# Fitting a nanobody to a dehydrogenase NAD-binding domain

The target is a 3-hydroxyacyl-CoA dehydrogenase NAD binding domain-containing protein from Pentapetalae plants, possibly just one domain of it.

Target sequence: MAEIKRIGVVGGGQMGSGIAQIAAVNGFEVWIHDSDSEALSRAKTSISSGIQNLVSKRKLTSGEGVEAVNSITYALSLEDFCSVDIVIEAIVESEDVKKKLFFQLDGIVKSSAILASNTSSISITRLASATKRPTQVNTIVLSSPLQVM

Starting nanobody: EVQLVESGGGLVQPGGSLRLSCAASGFTSSNYFMAWFRQAPGKEREGVSGINTRSGTTYYADSVKGRFTISSDNAKNTVYLQMNSLRPEDTAVYYCARGLFYFDGDDLGVLIPYWGKGTLVTVSS

The predicted pose of the binder on its target:
């Protein structure tokens, strides 16, 4: 299996911004998108501030902070996700909205890419049924690592 | 290409012990969240234990606390699960898993895209 290096995040809210920040700090190339341009703008501010806070607390060097900030693309279109290895969705907890998103992403991202949902309550099997890659649809657990389902 | 390979499974009597190993290869980072999951016949896959390989912080399911110990050897890219006081309900295929993100403390969330093929543990008299 290929190593994941390029990560797409859909959703510019607190969760999506947090995921993008952690990924960038850990050396991934990151694309983050939200259909609401103001949410995407707030995500940029939040992520930049979060990375700077890590630098000021000496959890990152100044150089590492610059690299993390520069590794993030604030994507205006899902079409910018064409090269990502995985997409992590962190949008509203609605099965219909997430199915529609996964259907769209299935037509955009490369065939080897994984689609991952940030949901604890919606069936991953039902989300996967909206795609032609049902074995490449996963879930994110929001709390303990041992709660991954 | 990256790979996770489990070993150490087998048949053991109740009260016995086994040590599982998971060797990771091909990854460009040596400090990841690593975990053991298990799946018994007819049941959903469940988390057993995890370790943040950078901080050394460990996590255990309530059903295995005090009996199982997770550890890592970062120089060998290998994670171990020491299983003591084994019970028939511990019978399952045990999977090694590797997280995508490196976390400090309690996790924001864990995406686990990397899975081994599993090793069978059978606890039976």
């Amino acid at each position: 299996m290929a190593e994941i290096k390029r990560i797409g995040v859909v959703g510019g809210g607190q969760m999506g911004s947090g995921i993008a920040q952690i990924a960038a700090v850990n050396g991934f190339e990151v694309w983050i998108h939200d259909s609401d341009s103001e949410a995407l703008s707030r995500a940029k501010t939040s992520i930049s501030s979060g990375i700077q806070n890590l630098v000021s607390k000496r959890k990152l060097t100044s150089g590492e902070g610059v690299e993390a900030v520069n590794s993030i693309t604030y994507a205006l279109s899902l079409e910018d996700f064409c090269s990502v290895d995985i997409v992590i969705e962190a949008i509203v907890e609605s099965e219909d909205v997430k199915k529609k998103l996964f259907f769209q992403l299935d037509g955009i991202v490369k065939s080897s890419a994984i689609l991952a949902s940030n949901t604890s309550s919606i069936s991953i099997t039902r989300l996967a049924s909206a795609t032609k890659r049902p074995t490449q649809v996963n879930t994110i657990v929001l709390s303990s690592p041992l709660q991954v389902m | 290409e990256v790979q996770l390979v489990e070993s150490g499974g087998g048949l053991v009597q109740p009260g016995g012990s086994l040590r599982l190993s998971c060797a990771a290869s091909g990854f460009t980072s040596s400090n990841y969240f690593m975990a053991w999951f298990r799946q018994a016949p007819g049941k959903e896959r469940e988390g057993v234990s995890g370790i943040n390989t950078r901080s050394g912080t460990t996590y255990y399911a309530d059903s295995v606390k005090g009996r199982f110990t997770i550890s890592s050897d970062n120089a060998k890219n290998t994670v171990y699960l020491q299983m003591n006081s084994l019970r028939p309900e511990d019978t399952a295929v045990y999977y090694c898993a590797r997280g995508l993100f490196y976390f400090d403390g309690d996790d924001l969330g864990v995406l686990i895209p990397y899975w081994g093929k599993g090793t069978l543990v059978t606890v039976s008299s």

The target's site spans its N-terminus, a helical face around Ile19, Ile22 and Asn26, strand residues including Ile86, and the C-terminal stretch from Thr139 to Met149. Numbering runs sequentially along each chain, without an antibody scheme. All structures and binding outcomes here come from computation, not experiment.

Mutations are always in the nanobody, and each trial builds on the best design so far.

## 1. What does Gly109Tyr do in CDR3?

Gly109Tyr leaves predicted affinity about level and is not kept. Glycine only brushes the target's Leu142 and Ser143, whereas tyrosine packs against them. Nanobody Leu108 meanwhile loses the target's Ile22, which may cancel the gain.

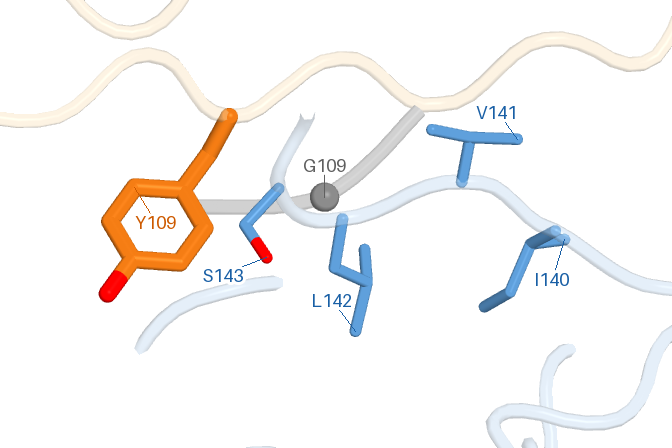
Gly109Tyr beside target residues Ile140 to Ser143, with the old side chain gray, the new one orange and the target blue. Throughout, dashed lines are the polar contacts of just the one model drawn; a bond that most other predictions lack is treated as absent in the text.

## 2. How does CDR1 respond to Gly26Arg/Phe27His?

With Gly26Arg/Phe27His, predicted affinity falls sharply, and the pair is dropped. Both original residues merely graze the target's Glu3, and the variant cannot be placed reliably. Those faint contacts do not explain the loss, and neither mutation can be blamed alone.

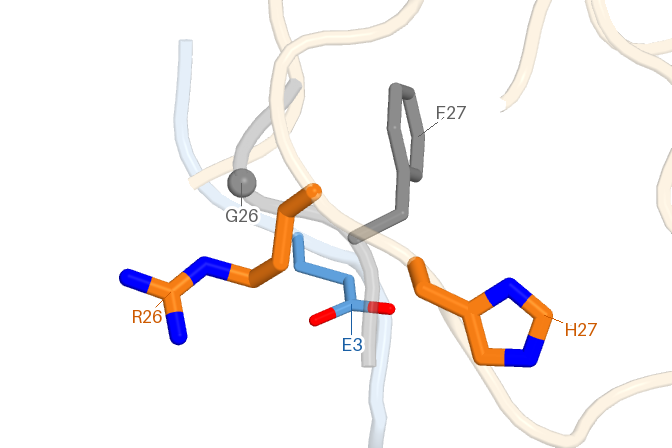
Gly26Arg/Phe27His near target Glu3, with the variant overlaid on the earlier pose.

## 3. What comes of Gly99Asp/Leu108Tyr?

Gly99Asp/Leu108Tyr makes little difference to predicted affinity and is left behind. CDR3 position 99 has no lasting target contact either way. At 108, tyrosine trades leucine's packing on the target's Gly18, Ile19 and Ile22 for Met15. New contacts elsewhere, including a backbone hydrogen bond from nanobody Val110 to target Ser143, may compensate.

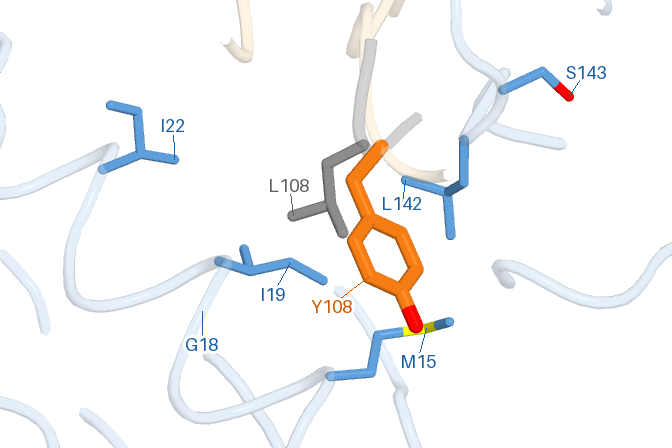
Leu108Tyr among target Met15, Gly18, Ile19, Ile22, Leu142 and Ser143.

## 4. What happens with Tyr114Ile?

Predicted affinity falls steeply with Tyr114Ile, so tyrosine stays. At the end of CDR3, it packs against the target's Met1, Glu3 and Ile4 and hydrogen-bonds to the Ile4 backbone. Isoleucine has neither ring nor hydroxyl, which may be why no dependable pose emerges.

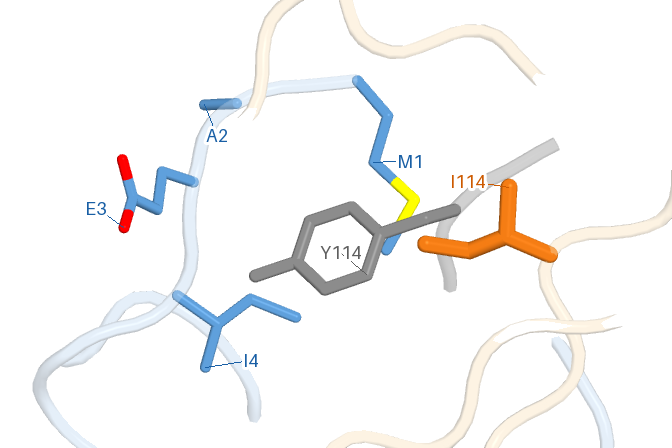
Tyr114Ile beside target Met1, Ala2, Glu3 and Ile4.

## 5. How does Leu100Met fare?

Leu100Met is set aside because predicted affinity falls. This CDR3 leucine nestles against the target's Ile4, Ile7 and Phe28. In a shifted pose, methionine keeps Phe28 but exchanges the isoleucines for polar Asn26, and nanobody Leu108 loses target Ile22. Branched leucine probably fits this hydrophobic patch more snugly.

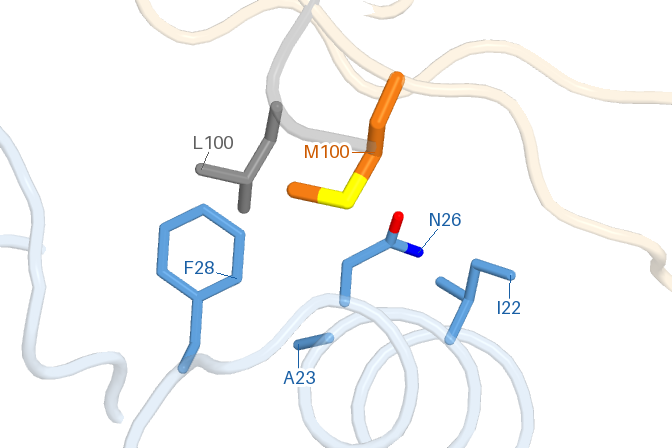
Leu100Met near target Ile22, Ala23, Asn26 and Phe28, with the old binder overlaid on the new pose.

## 6. What is the effect of Tyr114Trp?

Tyr114Trp brings a large fall in predicted affinity and is discarded. Tyrosine's packing and hydrogen bond at the target's N-terminus give way to an uncertain pose. Since isoleucine also fares badly, neither hydrophobicity nor aromaticity seems sufficient: tyrosine's shape and hydroxyl likely matter.

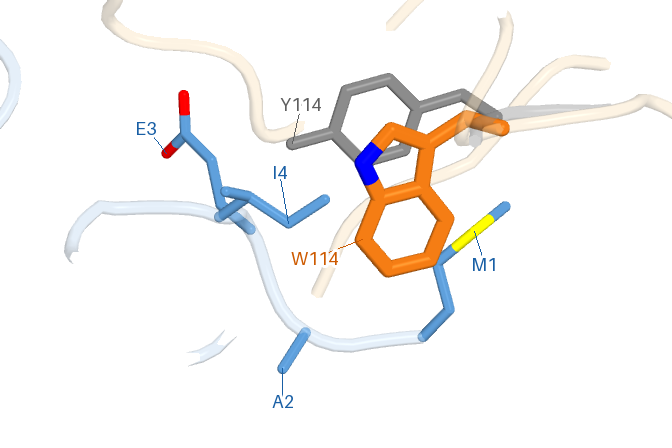
Tyr114Trp beside target Met1 to Ile4, with the variant overlaid on the earlier pose.

## 7. Where does Phe27Lys lead?

Predicted affinity falls a long way with Phe27Lys, which is not adopted. Phenylalanine hardly reaches the target's Glu3, yet with lysine no convincing pose is found, despite that nearby opposite charge. The ring may support CDR1's shape, which would also fit the earlier variant containing histidine here.

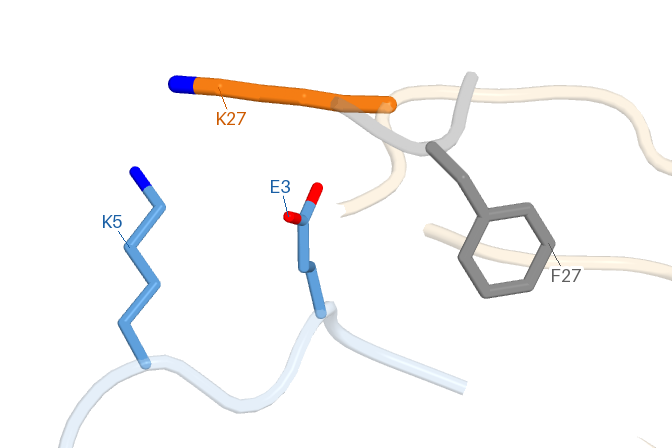
Phe27Lys near target Glu3 and Lys5.

## 8. What does Thr53Ser/Ser55Gly do in CDR2?

Predicted affinity rises with Thr53Ser/Ser55Gly, making this the best design so far. Neither position holds a steady target contact before or after, so the contacts offer no explanation. Smaller residues might let the loop settle differently, but their separate contributions are unknown.

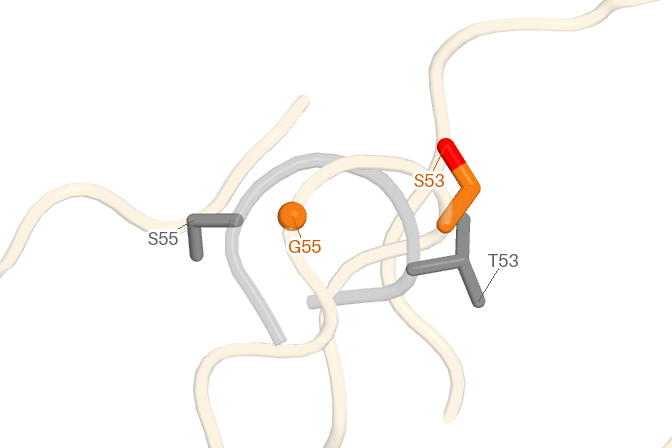
Thr53Ser/Ser55Gly, with no target residue close enough to draw.

## 9. How does CDR3 take Tyr102Ser/Phe103Met?

Tyr102Ser/Phe103Met is carried forward, as predicted affinity rises. Serine gives up tyrosine's faint contact with the target's Asn26, while methionine packs against its Leu146, where phenylalanine had no steady partner. The pose shifts: nanobody Leu111 gains target Ile19, and nanobody Phe101 loses target Ala23 and Phe28. The new hydrophobic contacts may outweigh those lost, though neither mutation can claim the credit alone.

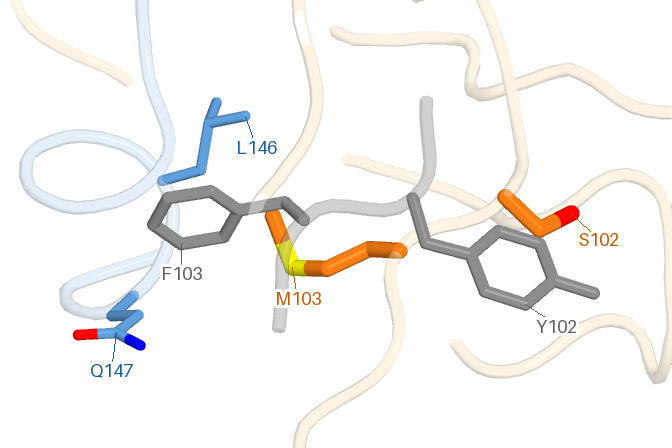
Tyr102Ser/Phe103Met near target Leu146 and Gln147.

## 10. What follows from Pro113Gln?

Pro113Gln causes a steep fall in predicted affinity, so proline remains. This CDR3 residue rests against the target's Ile4 and Ile140, whereas the glutamine variant has no trustworthy pose. A longer, polar side chain probably suits that tight, oily space poorly.

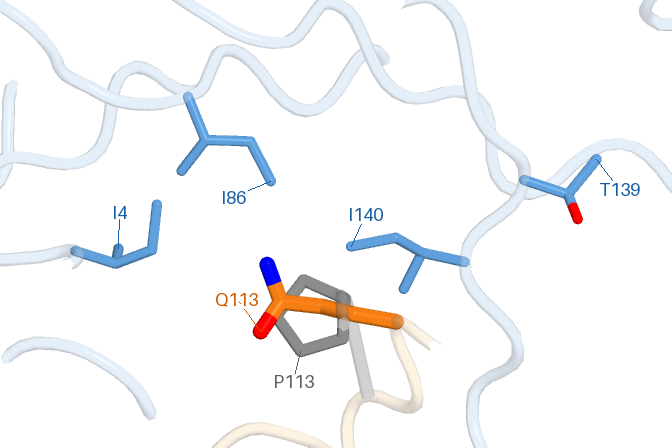
Pro113Gln among target Ile4, Ile86, Thr139 and Ile140.

## 11. What about Pro113Ala?

Predicted affinity hardly moves with Pro113Ala, and it is not kept. Proline's packing on the target's Ile4 and Ile140 becomes light contact with those residues, Met1 and Ile86. Taken with glutamine, this suggests that being small and nonpolar matters more than proline's rigid ring.

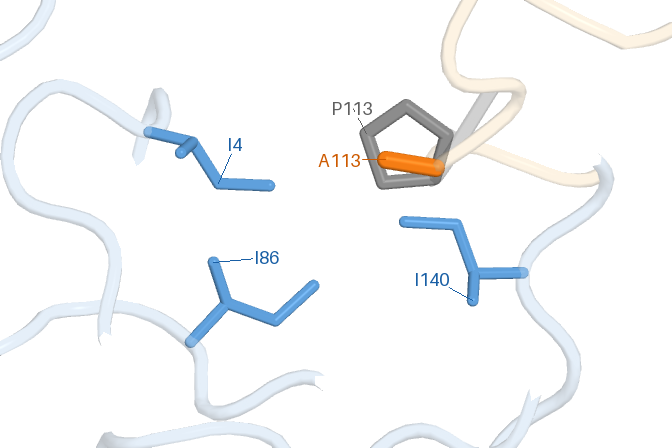
Pro113Ala among target Ile4, Ile86 and Ile140.

## 12. What does Leu100Thr/Leu108Ile do?

Under Leu100Thr/Leu108Ile, predicted affinity falls heavily, and both leucines stay. Threonine retains the target's Phe28 but loses Ile4. Isoleucine only skims the target's Ile22 and Ser144, where leucine packed against Ile22, and nanobody Leu111 loses target Ile19. Thinner hydrophobic packing is a plausible cause, though it cannot be assigned to one mutation.

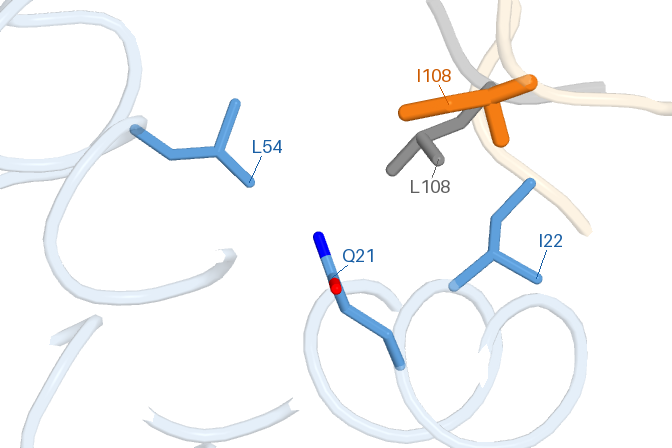
Leu108Ile near target Gln21, Ile22 and Leu54.

## 13. How does Phe101Met play out?

Phe101Met makes predicted affinity fall and is rejected. Both side chains pack against the target's Ile22 and Asn26, but the pose shifts. Nanobody Leu111 trades target Ile19 and Leu142 for Ile86, and nanobody Ile112 loses its backbone hydrogen bond to target Val141. The rigid ring may help hold the rest of CDR3 in position.

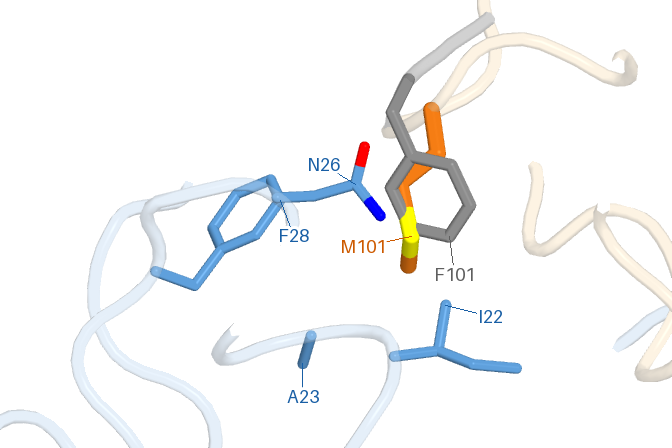
Phe101Met beside target Ile22, Ala23, Asn26 and Phe28.

## 14. What happens with Gly109Leu?

With Gly109Leu, predicted affinity rises, and it joins the best design so far. Glycine barely meets the target's Ile22 and Ser143, while leucine packs against Gly18, Ile19 and Ile22. Nanobody Leu108 gives up target Ile22 but gains a backbone hydrogen bond to target Ser144. Leucine appears to fill a hydrophobic space on the helix, whereas tyrosine, tried in an earlier design, lay against the target's C-terminal stretch.

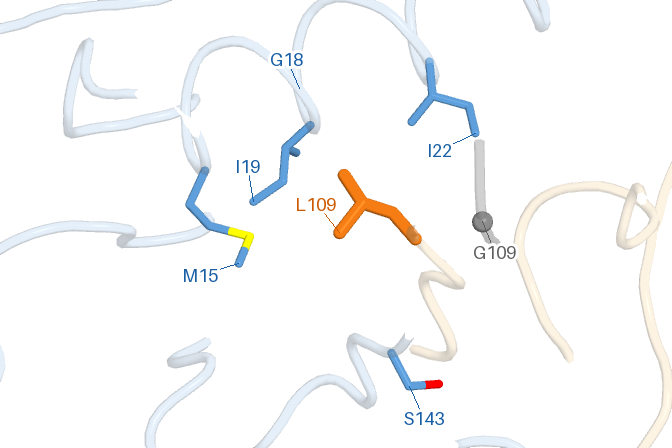
Gly109Leu among target Met15, Gly18, Ile19, Ile22 and Ser143.

## 15. What comes of Asn31Tyr/Leu100Trp?

Asn31Tyr/Leu100Trp produces a large fall in predicted affinity and is not retained. Tyrosine in CDR1 forfeits asparagine's hydrogen bond to the target's Asn26, and tryptophan keeps target Phe28 but swaps Ile4 for Asn26. As the pose shifts, nanobody Phe101 loses target Ile22 and Asn26, while nanobody Tyr59 and Tyr60 gain contacts around target Gln147. Either mutation could be responsible, although every replacement tried for Leu100 loses Ile4.

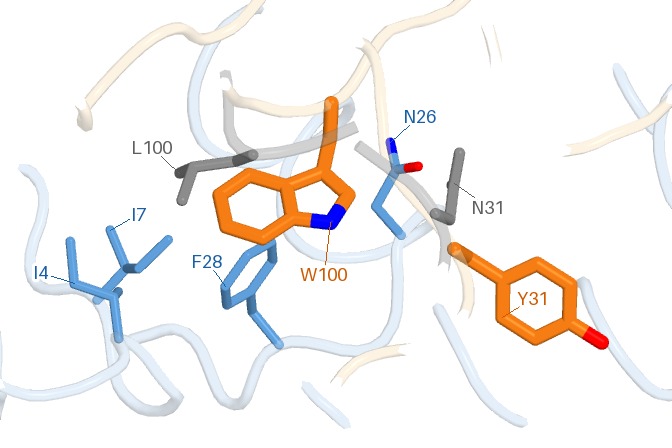
Asn31Tyr/Leu100Trp near target Ile4, Ile7, Asn26 and Phe28.

## Which design comes out on top?

The overall best carries Thr53Ser/Ser55Gly/Tyr102Ser/Phe103Met/Gly109Leu. Its predicted affinity is far above the starting nanobody's, and its interface is modelled with confidence.

Final sequence: EVQLVESGGGLVQPGGSLRLSCAASGFTSSNYFMAWFRQAPGKEREGVSGINSRGGTTYYADSVKGRFTISSDNAKNTVYLQMNSLRPEDTAVYYCARGLFSMDGDDLLVLIPYWGKGTLVTVSS

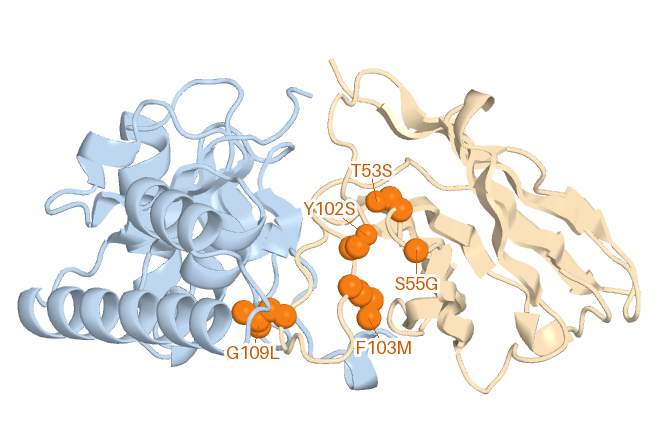
The final complex, with the target pale blue, the nanobody pale orange and side chains that differ from the start as orange spheres.

## What does this target want from a binder?

The predictions favor hydrophobic CDR3 side chains of particular shapes. Nanobody Leu100 covers the target's Ile4 and Phe28, Phe101 lies against Ile22 and Asn26, and Leu109 meets Gly18, Ile19 and Ile22. Nanobody Leu111 bridges the target's Ile19, Ile140 and Leu142. Position 113 appears to need something small and nonpolar, and position 114 a tyrosine that both packs and hydrogen-bonds at the target's N-terminus.

Polar contacts complete the modelled interface. The backbones of nanobody Leu108 and Val110 pair with target Ser144 and Leu142. Nanobody Thr28 and Ser29 hydrogen-bond to target Glu3, as nanobody Asn31 does to target Asn26, and nanobody Asp106 forms a salt bridge with target Lys59. Away from the target, the predictions also favor Ser53 with Gly55, and Ser102 with Met103 in CDR3, each tested only as a pair.

In the nanobody, the predictions argue against replacing Tyr114 or Leu100, and against lysine at 27, methionine at 101 or glutamine at 113.